Mutating a nanobody against a bacterial DUF1952 domain-containing protein

The target is a bacterial DUF1952 domain-containing protein: MDRGSKRPSRRTIVREMRGIPFFLLREYLEELGGTATRDDRVEGPGWRADLERMEPFRIGSLSVGQTKITLEMEDHLVDDFMERFSLKTLRAGA

The starting nanobody, numbered sequentially along its chain: EVQLVESGGGLVQAGGSLRLSCVASGITIRRSAIAWYRQPPGNERDWVATIYKDRIDYADSVKGRFTVSRDNAKNTLYLQMNSLEPEDTATYYCWDEFRGIWGQGTLVTVSS

Folding the sequences together gives this model.
């Protein structure tokens, strides 16, 4: 008795990323298999990322970039994608 | 010491043009992500444009009117602003996104 959906269920994951430039986050998403379909959107198989510039976050006399990432992806992709994404953002100097 | 120094601001009538400069020292602009931001009086800083490598992104509000260019020999970033409107009135800053460093800004006033 299989009532599986023709389309997998999708999850939305929101992250506010600090200290990694907007364009670098876009490059990381492209390296994870996405294609930039807009300046602020990268799409891959079963997932989409929307990027939004936020006001830079002040740390003393310096500011670091802040980018809100809204990921919409099929549930089965989440664990592997987020692990690979976390590794890329850690290497960028987090 | 890393510094970014903006210049070229001034008073201009609507429809006019200005070219802003951002001169960098202590860093190499070609190897950096440099953005233009602007702060209208009494408002927050708004992103205008960013250059990194061969990729330039513009805010929708300035596309087609503003152009970023880079002179690597002079370690200078330019913002050519055409078809200026009063809503473009702001202090314009350049920002090194990798290092988090701002310039001191240059004021652009567009009168109607």

Every structure and binding outcome here is computed, and none is measured.

Should valine in place of the binder's Tyr52, in CDR2, be considered a downgrade from the starting design?

Prediction: Yes, a downgrade, so the starting design remains the parent sequence, which is replaced only when a mutation improves on it. Both side chains lie against target Phe23, but the short, branched valine probably covers that ring less well.

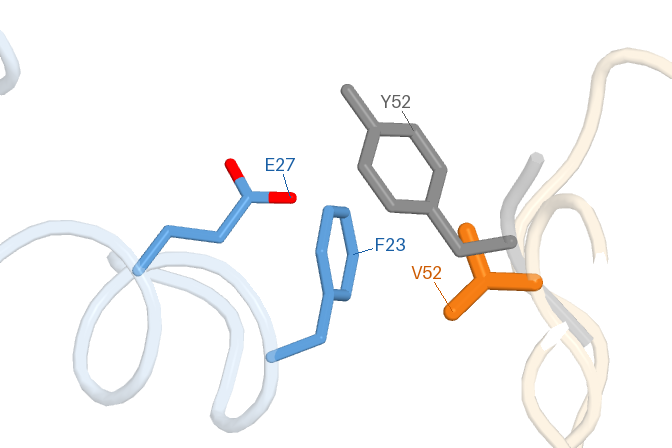
Valine in place of Tyr52 near target Phe23 and Glu27, with the old side chain gray, the new one orange and target residues blue. Dashes in these pictures mark polar contacts in a single prediction; the discussion ignores those that don't recur across predictions.

What is the call on arginine in place of Phe98, in the binder's CDR3: keep, cut, or indifferent?

Prediction: Cut; binding worsens. Phenylalanine rests on target Pro21 and Phe23, whereas arginine only grazes Pro21 and Leu24. A flexible, charged side chain seems poorly suited to this nonpolar patch.

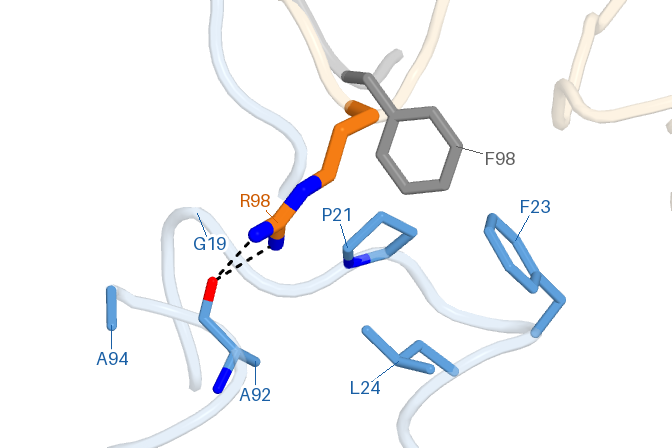
Arginine in place of Phe98, with target Pro21, Phe23 and Leu24.

Is binding impaired by tryptophan in place of the binder's Glu97, also in CDR3?

Prediction: Yes, severely impaired. Glutamate sits against target Pro21 and hydrogen bonds to the backbone of Phe22. The variant cannot be placed reliably on the target, perhaps because the indole is too bulky and cannot accept that hydrogen bond.

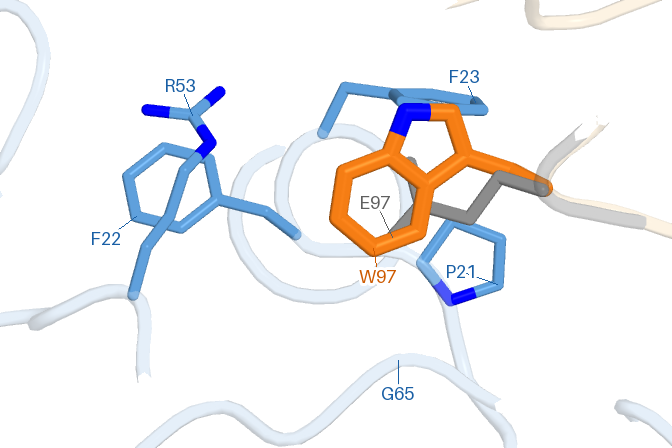
Tryptophan in place of Glu97, overlaid on the parent pose near target Pro21, Phe22 and Phe23.

Does the binder gain or lose affinity with alanine in place of Gly100 in CDR3?

Prediction: It loses a great deal. Glycine's backbone hydrogen bonds to that of target Ser63, and with alanine the binding mode becomes uncertain. Such a close approach may leave no room for a methyl group, or require backbone angles that favor glycine.

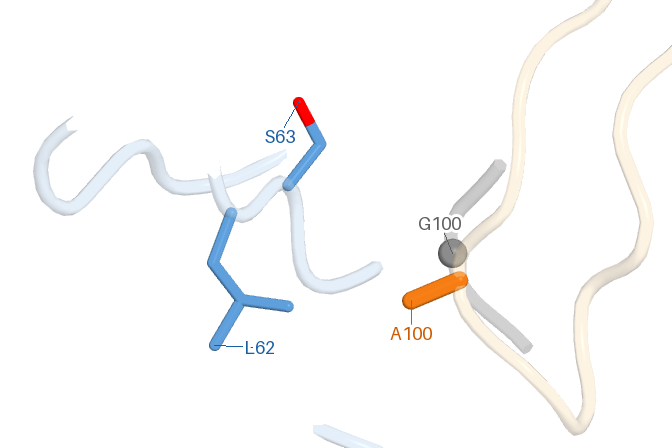
Alanine in place of Gly100, with target Leu62 and Ser63.

Is lysine in place of the binder's Tyr52 a downgrade from the parent sequence?

Prediction: Yes, a large downgrade. Tyrosine meets target Phe23, while the lysine variant has no dependable bound arrangement. Lysine fares worse than valine, which suggests that a flexible, charged chain here costs more than losing the ring alone.

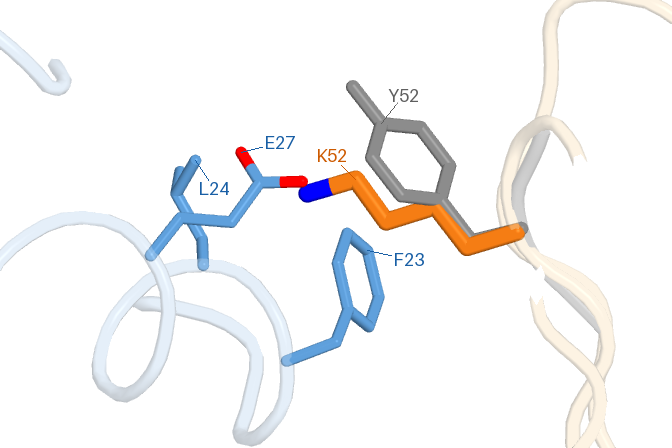
Lysine in place of Tyr52, overlaid on the parent pose near target Phe23, Leu24 and Glu27.

Keep, cut, or indifferent: how does histidine in place of the binder's Tyr52 fare?

Prediction: Keep; binding improves, and this variant becomes the parent sequence. Histidine retains the contact with target Phe23, although binder Arg55 loses its salt bridge to target Glu30. A smaller flat ring may fit better, but the contacts alone do not explain the gain.

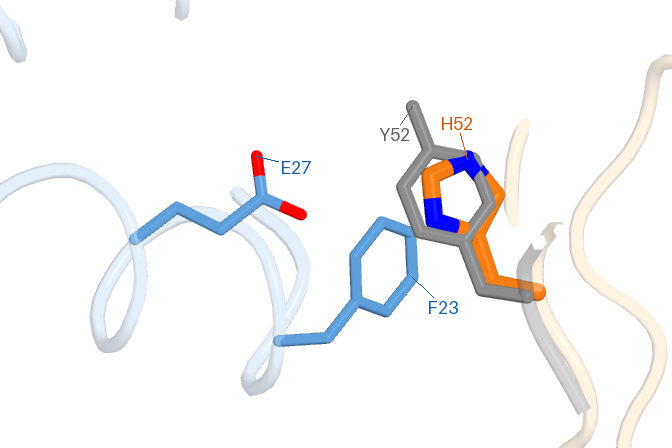
Histidine in place of Tyr52, with target Phe23 and Glu27.

Does aspartate in place of Arg55, in the binder's CDR2, impair binding?

Prediction: Yes, greatly. Arginine lies along target Arg26 despite their shared charge, while aspartate makes no lasting contact. Added contacts from binder Asp57 to target Asp39 and from binder Glu97 to the target's Phe22 backbone do not compensate. Aspartate is probably too short to pack here, and target Glu30 and Asp39 may repel it.

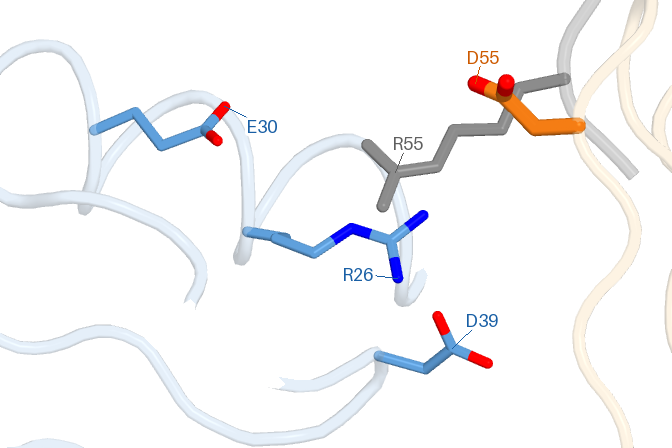
Aspartate in place of Arg55, with target Arg26, Glu30 and Asp39.

Is affinity gained or lost with methionine in place of Ile34, in the binder's CDR1?

Prediction: Affinity is lost. Neither residue touches the target consistently, but the binder's framework Glu44 stops resting against target Glu55. The effect is presumably indirect, perhaps through the nanobody's internal packing.

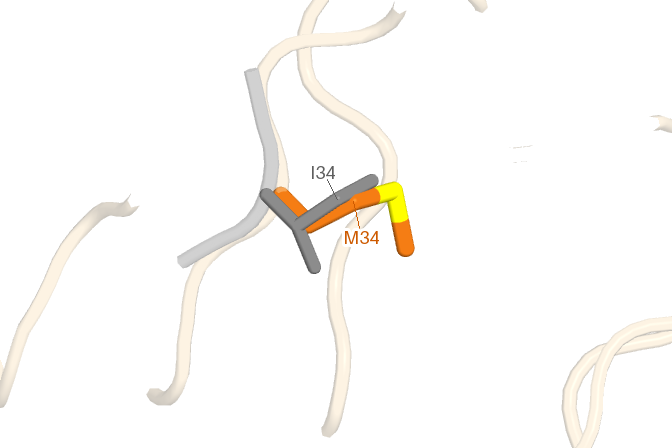
Methionine in place of Ile34, with no target residue close enough to draw.

Should arginine in place of Tyr58, in the binder's CDR2, count as a downgrade?

Prediction: No, essentially a lateral move, and the parent sequence keeps tyrosine. Tyrosine has no stable target contact, and arginine merely brushes target Asp39. Binder Arg55 regains its salt bridge to target Glu30 while binder Glu97 leaves target Pro21, changes that may offset each other.

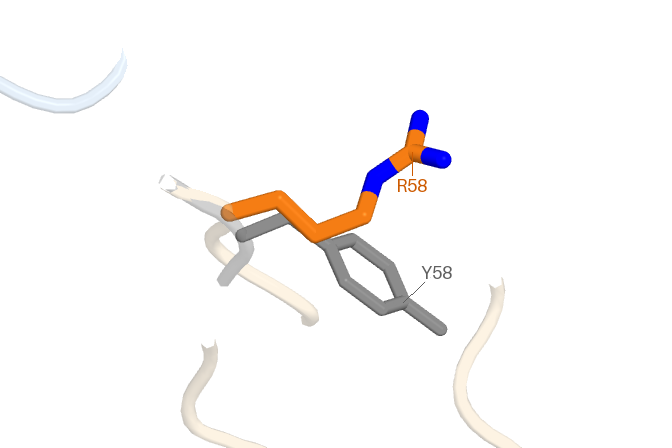
Arginine in place of Tyr58, with no target residue close enough to draw.

What is the call on leucine in place of Ala33, in the binder's CDR1: keep, cut, or indifferent?

Prediction: Cut; binding worsens sharply. Alanine tucks against target Phe23, and leucine yields no convincing complex. The space beside that ring probably fits a methyl group and little more, so extra hydrophobic bulk gets in the way.

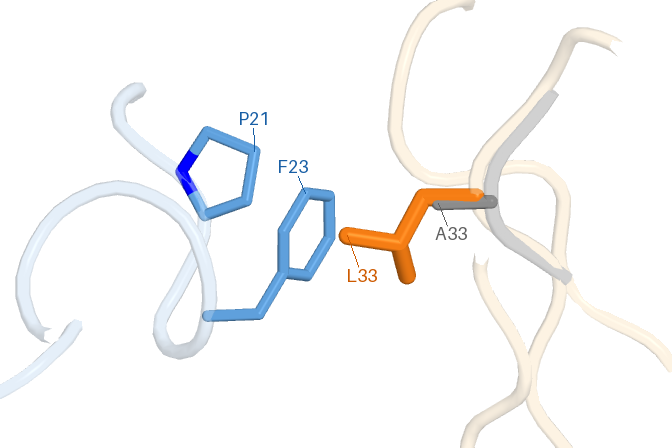
Leucine in place of Ala33, overlaid on the parent pose near target Pro21 and Phe23.

Is binding impaired by tyrosine in place of the binder's Arg55?

Prediction: Yes, impaired. Tyrosine keeps the packing against target Arg26, reaches Phe23 and hydrogen bonds to Arg53, but binder Asp57 loses its salt bridge to target Arg26. That ion pair may be worth more than the new contacts, while the retained packing could explain why tyrosine does less harm than aspartate.

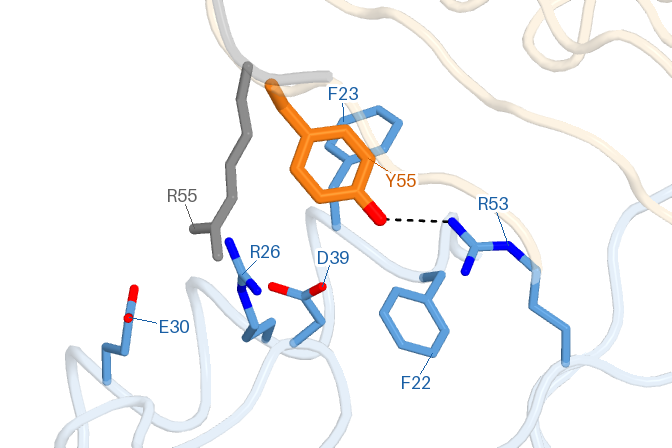
Tyrosine in place of Arg55, with target Phe23, Arg26 and Arg53.

With His52 now in the parent sequence, does the binder gain or lose affinity from alanine in place of Gly100?

Prediction: It again loses heavily. As in the earlier round, glycine's backbone bond to target Ser63 gives way to an uncertain binding mode. The CDR2 mutation evidently does not relax this constraint on CDR3.

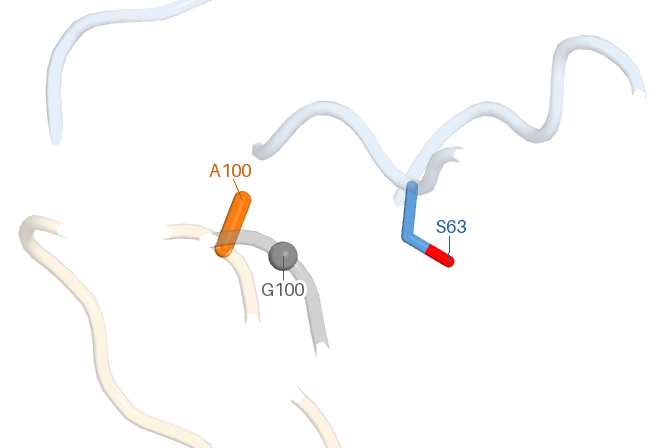
Alanine in place of Gly100, with target Ser63.

Is alanine in place of the binder's Glu97 a downgrade from the parent sequence?

Prediction: Yes, a steep downgrade. In this parent, glutamate leans on target Pro21, and trimming it leaves no trustworthy placement of the binder. Since tryptophan also fares badly, glutamate's length or charge may matter, although this modest contact hardly accounts for so large a loss.

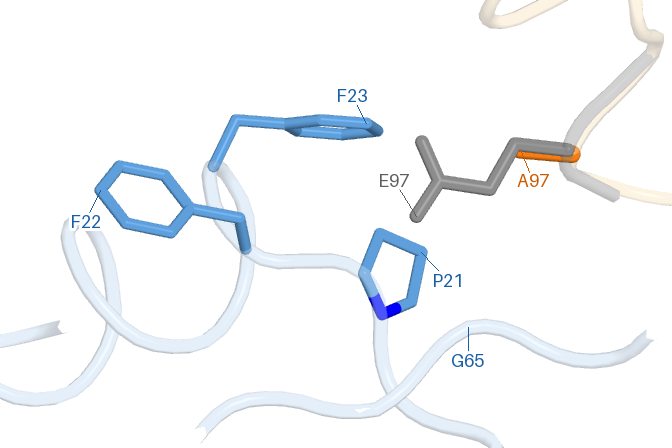
Alanine in place of Glu97, overlaid on the parent pose near target Pro21, Phe22 and Phe23.

Keep, cut, or indifferent: where does proline in place of Asp57, in the binder's CDR2, fall?

Prediction: Cut; binding becomes far worse. Aspartate forms a salt bridge with target Arg26 despite lying near the negative Asp39, and the proline variant has no well-defined position on the target. Proline removes the charge and restricts the backbone, and either could be responsible.

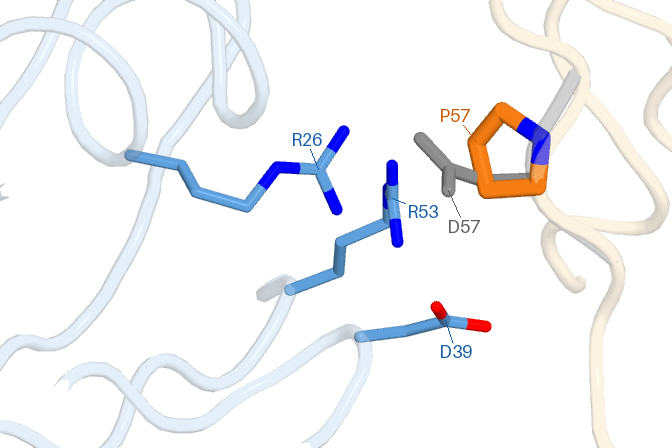
Proline in place of Asp57, overlaid on the parent pose near target Arg26, Asp39 and Arg53.

Does valine in place of the binder's Phe98 impair binding?

Prediction: Not at all; it is enhanced, and Val98 joins His52 in the parent sequence. Valine keeps the contact with target Phe23 but gives up Pro21, as does binder Glu97. Binder Arg55 recovers its salt bridge to target Glu30, and target Asp39 trades a salt bridge with binder Lys63 for packing against binder Asp57. A compact nonpolar side chain may let the loops settle more comfortably around the target's Phe23.

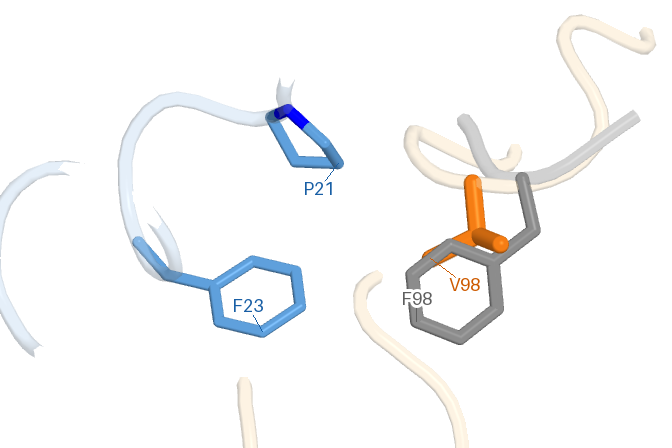
Valine in place of Phe98, with target Pro21 and Phe23.

Alongside Val98, does the binder gain or lose affinity with tyrosine in place of His52?

Prediction: It loses affinity, so histidine stays. Both rings touch target Phe23, leaving the difference unexplained by contacts, but this round shows that the preference for histidine holds with either phenylalanine or valine at binder position 98.

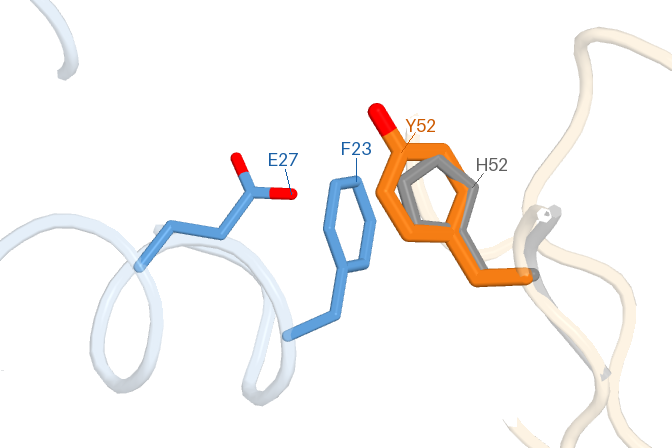
Tyrosine in place of His52, with target Phe23 and Glu27.

Should aspartate in place of the binder's Gly100 be considered a downgrade?

Prediction: Yes, a major downgrade. Glycine pairs with the backbone of target Ser63, whereas the aspartate variant cannot be positioned with confidence. Neutral alanine is also very costly, so having a side chain at all is a likelier problem than charge.

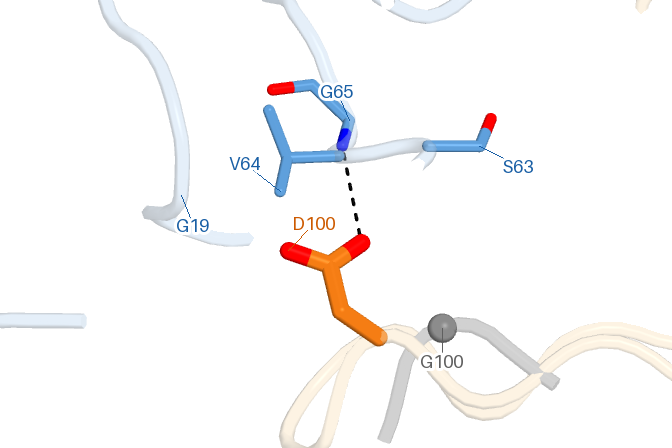
Aspartate in place of Gly100, with target Ser63, Val64 and Gly65.

What is the call on threonine in place of the binder's His52: keep, cut, or indifferent?

Prediction: Cut; binding worsens greatly. Threonine touches target Phe23 just as histidine does, so the contact itself does not explain the drop. Like valine it lacks a flat ring, and its hydroxyl may be an added burden against a nonpolar surface.

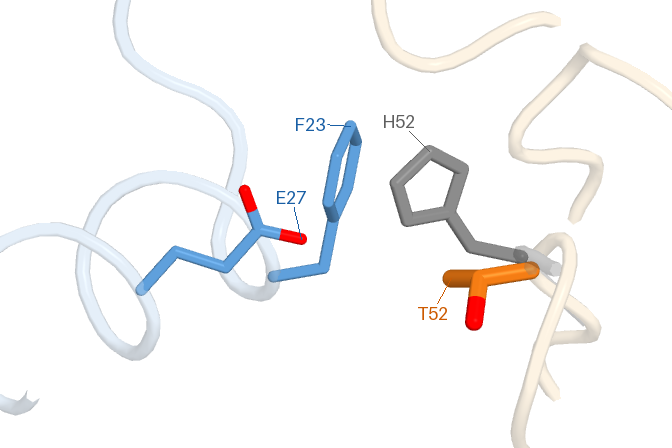
Threonine in place of His52, with target Phe23 and Glu27.

The best design carries histidine in place of Tyr52 and valine in place of Phe98. It is predicted to bind far better than the starting nanobody, with moderate confidence in the modelled interface.

Its sequence is: EVQLVESGGGLVQAGGSLRLSCVASGITIRRSAIAWYRQPPGNERDWVATIHKDRIDYADSVKGRFTVSRDNAKNTLYLQMNSLEPEDTATYYCWDEVRGIWGQGTLVTVSS

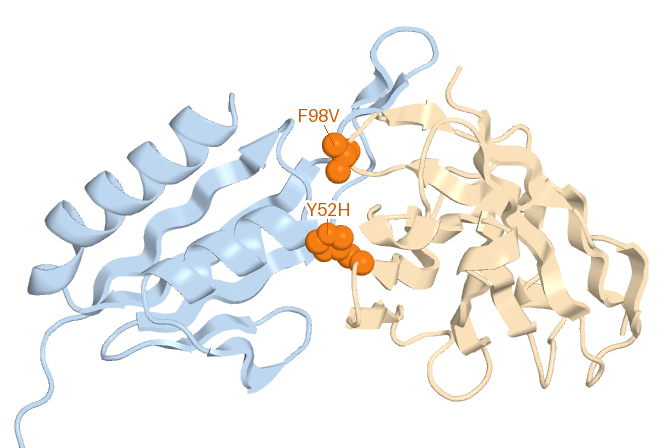
The final complex, with the target pale blue, the binder pale orange, and the binder's His52 and Val98 side chains as orange spheres.

The predictions favor a binder that surrounds target Phe23 with compact side chains: alanine at 33, a small ring at 52 and a small nonpolar residue at 98. Beside that patch, they favor binder Asp57 pairing with target Arg26 and Arg53, and the long binder Arg55 lying along target Arg26 and reaching Glu30. On the target strand containing Ser63, they favor binder Gly100 for its backbone hydrogen bond. Binder Trp95 and Trp102 cover target Pro56 and Ser63, supported by binder Tyr37 on target Pro56 and binder Ile101 on target Leu62, though no round tests these residues.

The predictions also favor retaining binder Glu97 and Ile34, although neither has a steady target contact in the final model. In the binder, they argue against bulk at 33, lysine or short branched residues at 52, aspartate or tyrosine at 55, proline at 57, arginine at 98 and a side chain at 100.